# Tuning a minibinder against a bacterial pterin-4-alpha-carbinolamine dehydratase

A phenylalanine at the end of the target's last helix stood out at this site, an aromatic ring beside a beta strand and a scattering of acidic side chains. The target was a putative pterin-4-alpha-carbinolamine dehydratase from bacteria, and the design was an 86-residue minibinder. All structures and binding effects here were predicted by computer, not measured in a lab.

Target sequence: MEKLSVTEIETKLKTLDSWEYIDGAIETSLEFGNFKEAFATMTRIAFECELQGHHPDWSNVYKSLNIRLNTHDAGGVTEKDFKLAKAIENIVFGE

Starting binder: GPSLDPVLPRDVRRLEDGLEAVYRFRVRRPDGSSIAMRMRVRGELNGDGIDFNATRIRRNSTPAEERLVERVFQAAKAFIRRELLQ

Here is the predicted structure of the unmutated complex.
Amino acid sequence: MEKLSVTEIETKLKTLDSWEYIDGAIETSLEFGNFKEAFATMTRIAFECELQGHHPDWSNVYKSLNIRLNTHDAGGVTEKDFKLAKAIENIVFGE
Amino acid sequence: GPSLDPVLPRDVRRLEDGLEAVYRFRVRRPDGSSIAMRMRVRGELNGDGIDFNATRIRRNSTPAEERLVERVFQAAKAFIRRELLQ
């Protein structure tokens, strides 16, 4: 699996609304209306992570959720990260 | 100061007891840069009122920029209230 160049990452980020490239990962920060919504959304994301076999470095404080994606074995951001990022966006904002 | 591009609901869905709308917008800065924002606002009927809940992207933003984001939230609540009480 091959890590993407910075140019490739920036191009792919244009297809997403909520993600930025920071310190070797793509990252998003989300704020939910309450903790119940944050936790429920994390649960939906976790099921998708298991389906894809790819998992974030993430943290939750109350109704805030920070999510970082990279591919450790590749030493950077790969297509797996973007596939999961797209699914996360759909879970949070779409249907 | 910062400014908003025109904002319209993008994805409006009826819920069993409510309505939800997703807003995509940019907060423009005087230096020409901008912050992309996405906010899902849900209003659900609760007795004789409406409970509002929003999920949004958190950005590193100034108080002036946050006031513009808050204006979008207030506009979304007004839209949803109007649609549900119509």

In the starting model, the binder's fourth strand and the following loop ran along the target's strand. Binder Ala54, Arg56 and Arg58 made backbone hydrogen bonds to target Gly33, Glu31 and Ser29, respectively. Binder Thr55 rested against target Phe32, binder Ile57 against target Ser18 and Phe93, and several binder arginines reached the surrounding acids.

Each mutant was built from, and compared with, the best design so far, called the current lead. Below, target residues are always marked as such, and all others belong to the binder.

## 1. Arginine 38 to proline, arginine 40 to aspartate

Changing arginine 38 to proline and arginine 40 to aspartate, both in the third strand, was predicted to be harmless, and the starting design remained the current lead. Pro38 still touched target Phe93 but lost the salt bridges to target Asp17 and Glu89, while Asp40 gave up a hydrogen bond to the backbone of target Val92. Arg24 shifted from target Asp17 to target Phe93, which may have compensated.

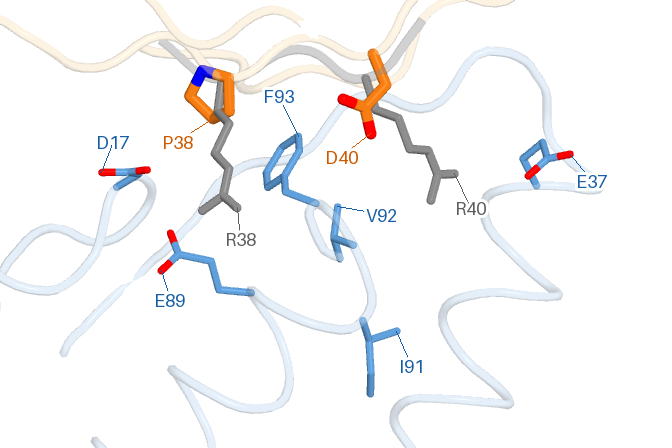
Arginine 38 to proline and arginine 40 to aspartate, with old side chains gray, new ones orange, and target residues including Asp17, Val92 and Phe93 blue. Here and below, any dashes link polar atoms that lie close in one sampled model; some don't hold up in repeat predictions, and the text doesn't count them.

## 2. Arginine 42 to lysine

With arginine 42 changed to lysine in the third strand, the mutant was predicted to bind about as well as the current lead and was not kept. Lysine preserved the salt bridge to target Glu37, suggesting that either positive side chain could serve.

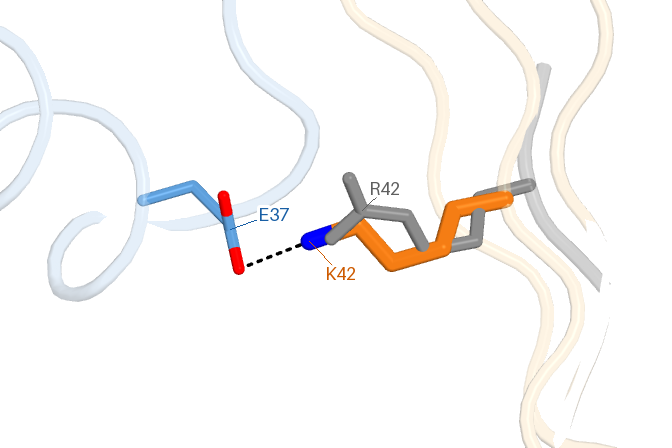
Arginine 42 to lysine, beside target Glu37.

## 3. Threonine 55 to tyrosine, arginine 58 to asparagine

Threonine 55 to tyrosine with arginine 58 to asparagine underperformed badly in silico and was dropped. Thr55 had lain against target Phe32, and Arg58 along target Ser29, Leu30 and Glu31. The mutant could not be placed reliably on the target, so there were no new contacts to interpret, and neither substitution could be singled out.

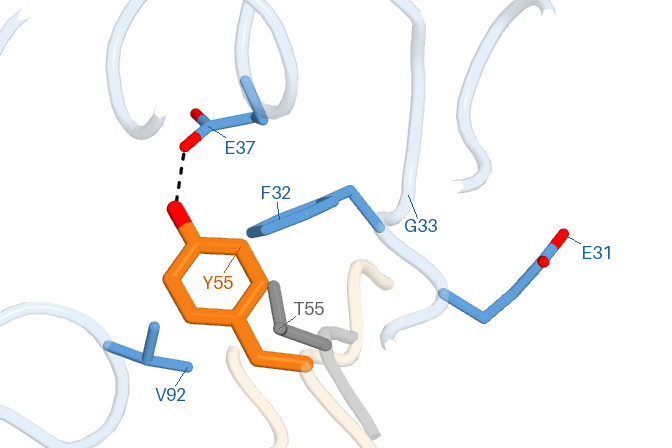
Threonine 55 to tyrosine, near target Phe32, Gly33 and Glu37.

## 4. Arginine 24 to proline

In the second strand, arginine 24 to proline left predicted binding about level and was not carried forward. The salt bridge to target Asp17 disappeared, as did the one between Arg38 and target Glu89. These charge pairs were apparently dispensable in this design.

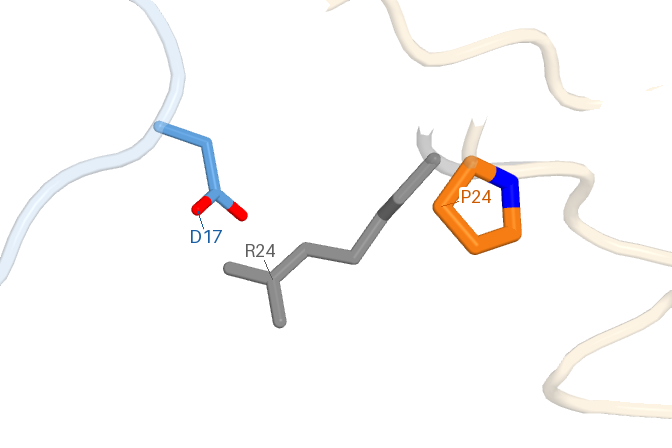
Arginine 24 to proline, beside target Asp17.

## 5. Arginine 38 to leucine

Arginine 38 to leucine outperformed the starting design in silico, and this mutant became the current lead. Leu38 kept the packing against target Phe93 while giving up the salt bridges to target Asp17 and Glu89. Elsewhere, Arg24 settled against target Asp17, and Arg56 lost its salt bridge to target Glu31.

A medium-sized aliphatic side chain probably suited the aromatic ring better than a long charged one. Exposed salt bridges often contribute little, because water already stabilizes the separate charges.

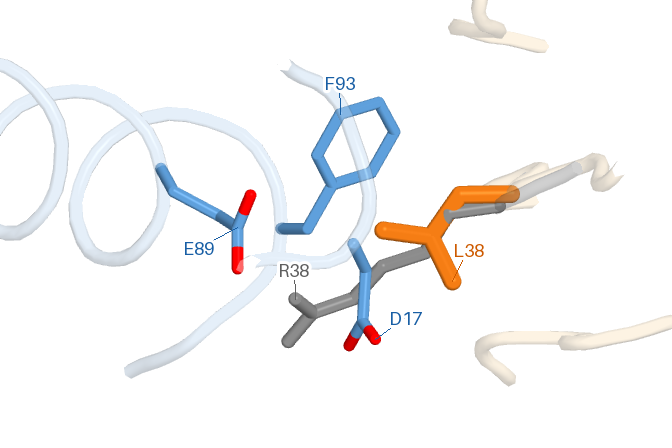
Arginine 38 to leucine, with target Asp17, Glu89 and Phe93.

## 6. Arginine 10 to leucine, arginine 59 to phenylalanine

Combining arginine 10 to leucine with arginine 59 to phenylalanine was predicted to be harmful, and the pair was discarded. In the current lead, Arg10 on the first strand paired with target Asp17, and Arg59 in the loop with target Glu20. Neither hydrophobic replacement held a lasting contact. Lost charge pairing was a plausible cause, although the two positions could not be separated.

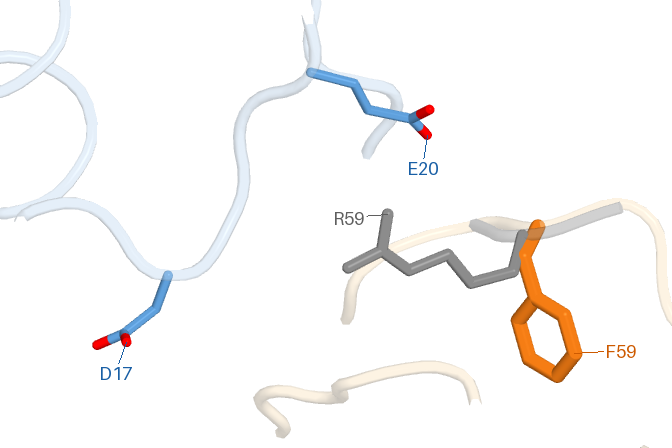
Arginine 59 to phenylalanine, near target Asp17 and Glu20.

## 7. Leucine 38 to phenylalanine, methionine 39 to arginine

The mutant carrying leucine 38 to phenylalanine and methionine 39 to arginine was predicted to bind far worse and was rejected. Leu38 had sat against target Phe93, which Met39 only grazed, and no dependable binding arrangement emerged afterward. The larger ring may have fitted poorly, or the new charge may have disturbed the binder's sheet.

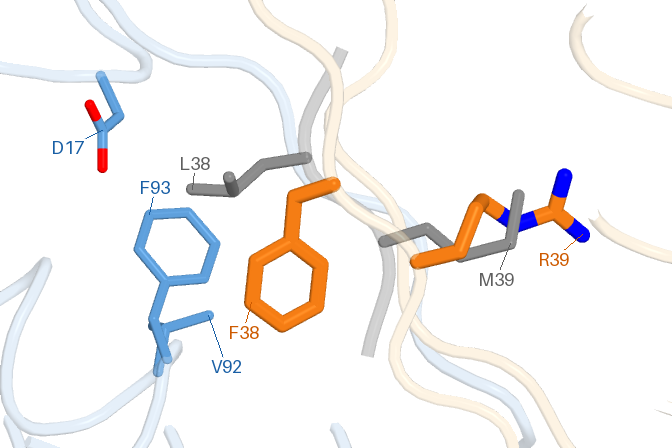
Leucine 38 to phenylalanine and methionine 39 to arginine, with target Asp17, Val92 and Phe93.

## 8. Leucine 38 to arginine, glutamate 83 to alanine

Changing leucine 38 to arginine and glutamate 83 to alanine gave a mutant that underperformed in silico, so Leu38 stayed. Arg38 recovered its salt bridges to target Asp17 and Glu89, and Arg56 paired with target Glu31 again. Position 83, in the helix, made no regular target contact in either form. The reversion was therefore the likelier cause, in agreement with mutant 5.

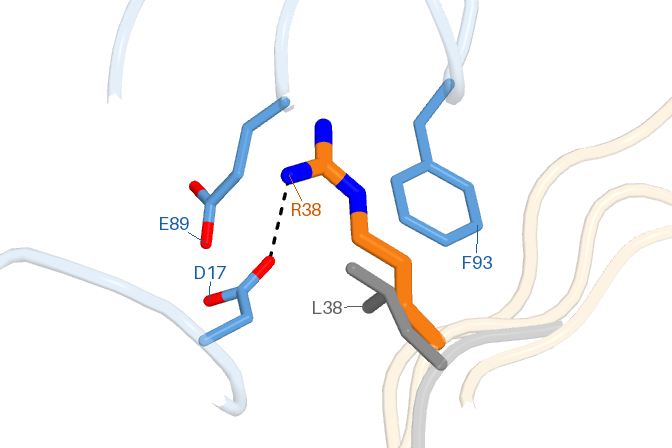
Leucine 38 to arginine, with target Asp17, Glu89 and Phe93.

## 9. Arginine 10 to valine, arginine 56 to methionine

Arginine 10 to valine plus arginine 56 to methionine was predicted to bind worse and was set aside. Met56 retained the backbone hydrogen bond to target Glu31, whereas Val10 lost the salt bridge to target Asp17. Together with mutant 6, this hinted that Arg10 mattered, though neither mutant changed it alone.

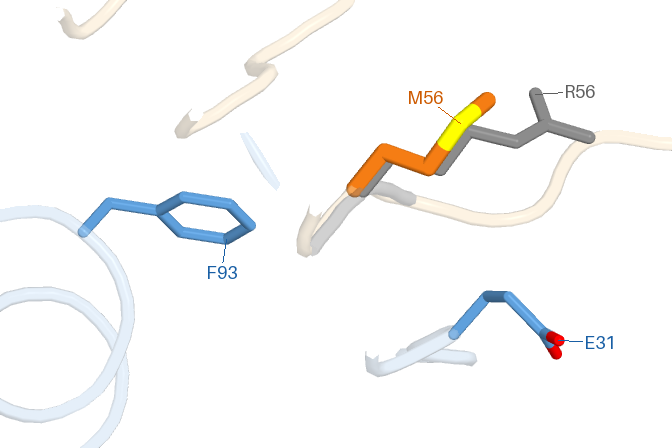
Arginine 56 to methionine, near target Glu31 and Phe93.

## 10. Serine 3 to threonine

Serine 3 to threonine was predicted to be harmless but no help, leaving the current lead unchanged. Neither side chain engaged the target from this loop near the binder's N-terminus, so the extra methyl group presumably had little to act on.

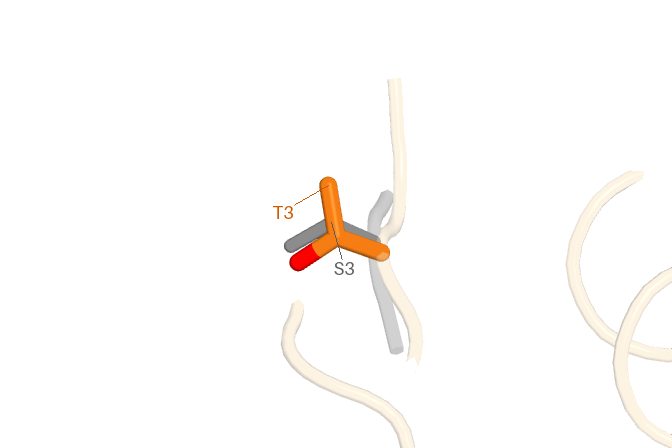
Serine 3 to threonine, with no target residue near enough to draw.

## 11. Threonine 55 to tyrosine

On its own, threonine 55 to tyrosine was predicted to be very harmful and was not kept. Tyr55 still met target Phe32 and added packing and a hydrogen bond with target Glu37, while Asn53 lost its packing against target Gly33.

Those contacts did not explain so large a drop. Possibly the bulky ring strained the pairing of the strands. This substitution alone could have accounted for the outcome of mutant 3.

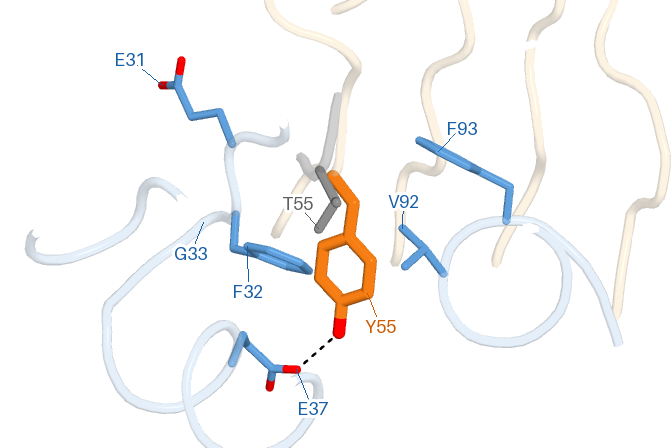
Threonine 55 to tyrosine, among target Phe32, Gly33, Glu37 and Phe93.

## 12. Arginine 58 to valine, phenylalanine 73 to lysine

Arginine 58 to valine with phenylalanine 73 to lysine was predicted to bind better, and both substitutions joined Leu38 in the current lead. Val58 lost the salt bridge to target Glu31 but kept the backbone hydrogen bond to target Ser29 and the packing along target Ser29, Leu30 and Glu31.

Valine favors an extended backbone and has less flexibility to lose than arginine, which may have suited this end of the strand pairing. Position 73, in the helix, made no persistent target contact, but an indirect contribution from Lys73 could not be excluded.

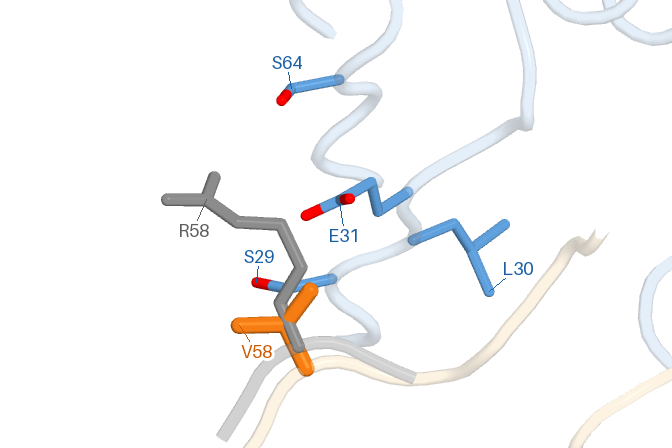
Arginine 58 to valine, with target Ser29, Leu30, Glu31 and Ser64.

## 13. Arginine 13 to lysine, leucine 38 to phenylalanine

Together, arginine 13 to lysine and leucine 38 to phenylalanine underperformed by a wide margin in silico and were dropped. Arg13, on the first strand, had no stable contact in the current lead, and Lys13 only brushed target Gly94 and Glu95. Phe38 kept the contact with target Phe93 and also reached target Asp17, so the contacts offered no clear explanation. Suspicion fell on the ring because mutant 7 shared it, but it was never tested alone.

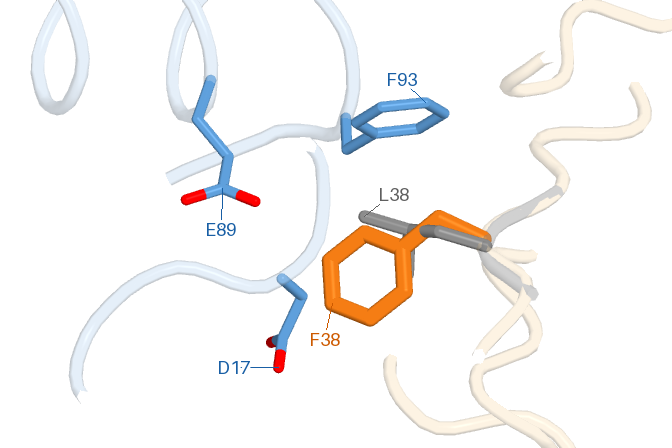
Leucine 38 to phenylalanine, with target Asp17, Glu89 and Phe93.

## 14. Arginine 24 to methionine, arginine 42 to methionine

Arginine 24 to methionine and arginine 42 to methionine roughly matched the current lead in silico and were not adopted. Met24 touched target Asp17 without a salt bridge, and Met42 let go of target Glu37. Leu38 gained contact with target Asp17, and Asn53 hydrogen-bonded to the backbone of target Gly33. Either these gains offset the losses or the charges had contributed little.

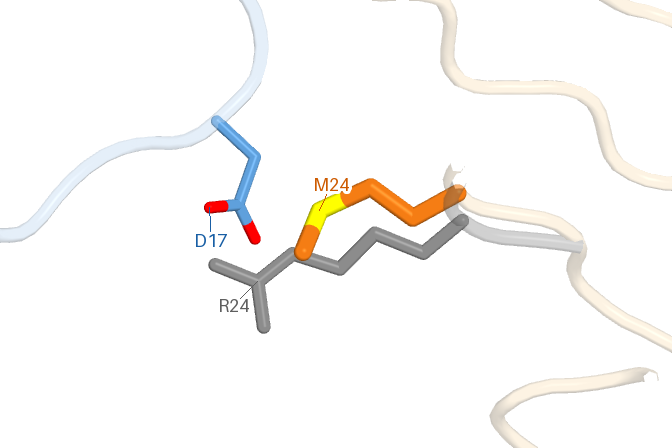
Arginine 24 to methionine, beside target Asp17.

## 15. Arginine 42 to histidine, arginine 56 to isoleucine

With arginine 42 changed to histidine and arginine 56 to isoleucine, the mutant was predicted to bind much worse and was discarded. Arg42 had paired with target Glu37, and the backbone of Arg56 with target Glu31, but the new complex was too uncertain to interpret. Since position 42 had tolerated lysine and methionine, branched Ile56 was a reasonable suspect, though histidine could have brought its own problem.

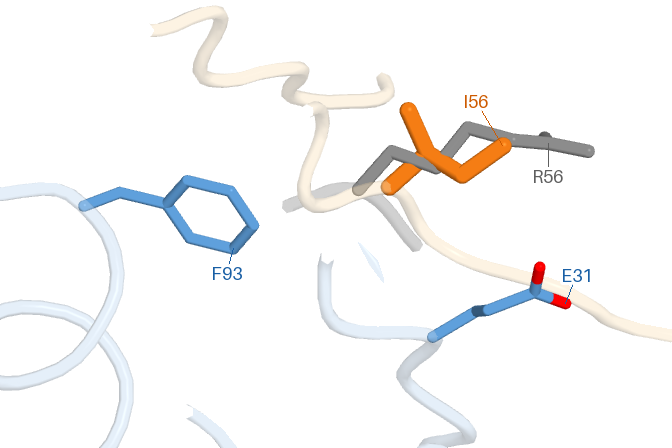
Arginine 56 to isoleucine, near target Glu31 and Phe93.

## 16. Arginine 13 to tyrosine, arginine 59 to valine

Pairing arginine 13 to tyrosine with arginine 59 to valine was predicted to be harmful, so the current lead stood. Tyr13 gained packing against target Gly94 and Glu95, while Val59 lost the salt bridge to target Glu20. That loss echoed mutant 6 and suggested a useful role for Arg59, again without isolating it.

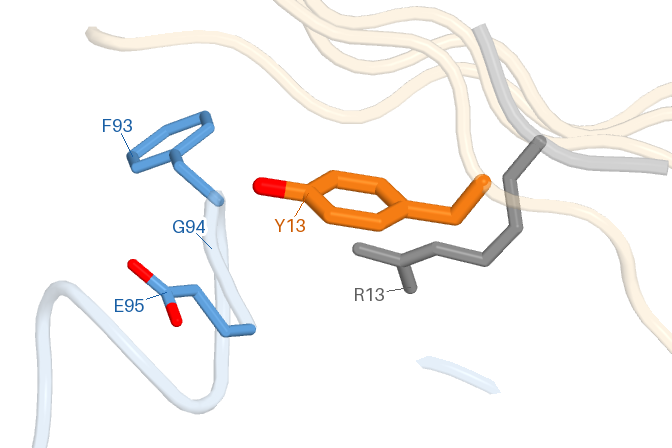
Arginine 13 to tyrosine, beside target Phe93, Gly94 and Glu95.

## 17. Arginine 24 to lysine, arginine 40 to lysine

The mutant with arginine 24 to lysine and arginine 40 to lysine outperformed the current lead in silico and replaced it. Lys24 kept the salt bridge to target Asp17 and also packed against that residue. Lys40 preserved the hydrogen bond to the backbone of target Val92 and added contact with target Phe93. The slimmer lysines may have fitted more closely while keeping their charge, but the credit could not be divided between them.

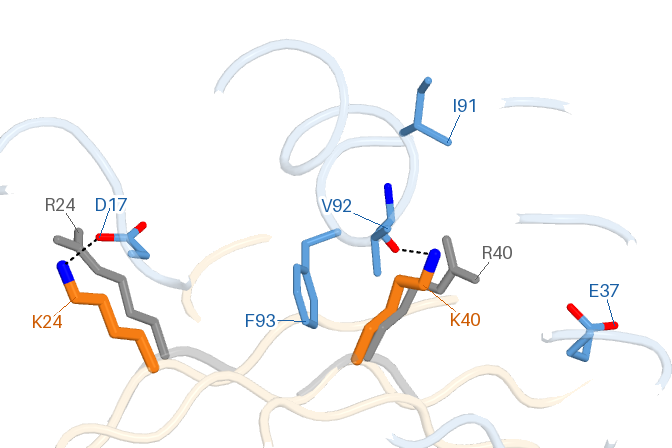
Arginine 24 to lysine and arginine 40 to lysine, with target residues including Asp17, Val92 and Phe93.

## What this target wants from a binder

Mutant 17 was the best design overall and was predicted to bind far better than the start, with a confidently modelled interface. It carried Lys24, Leu38, Lys40, Val58 and Lys73.

Final binder: GPSLDPVLPRDVRRLEDGLEAVYKFRVRRPDGSSIAMLMKVRGELNGDGIDFNATRIVRNSTPAEERLVERVKQAAKAFIRRELLQ

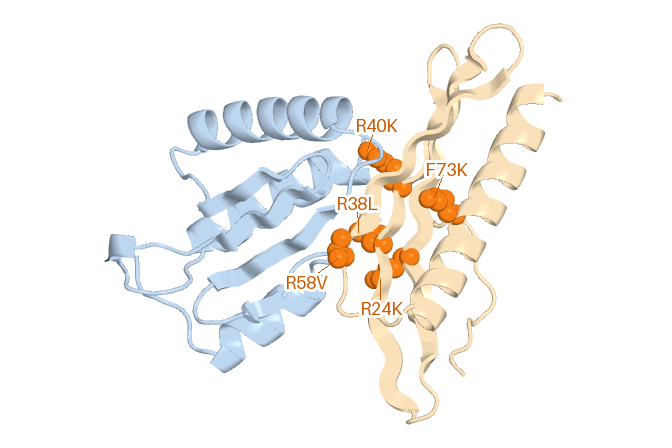
The final complex, with the target pale blue, the binder pale orange, and side chains that differ from the start as orange spheres.

The predictions favored a binder that paired its backbone with target Ser29, Glu31 and Gly33 through positions 58, 56 and 54. Along that stretch, they preferred small threonine to tyrosine at 55, against target Phe32, and compact valine served at 58 without a salt bridge. Around target Phe93, they favored aliphatic packing from Leu38, Ile57 and the stem of Lys40, whose tip could bond to the backbone of target Val92. Leu38 was the only predicted gain traced to a single substitution.

Positive charge appeared worth keeping at positions 10 and 59, toward target Asp17 and Glu20, although that evidence came from double mutants and Arg10 was not among the final contacts. The charges at 24 and 42 could be removed with little predicted effect.

The predictions argued most directly against tyrosine at 55, and less conclusively against phenylalanine at 38 and the combination of His42 with Ile56. Overall, they favored modestly sized side chains at the center of the site, even where a larger one made more contacts.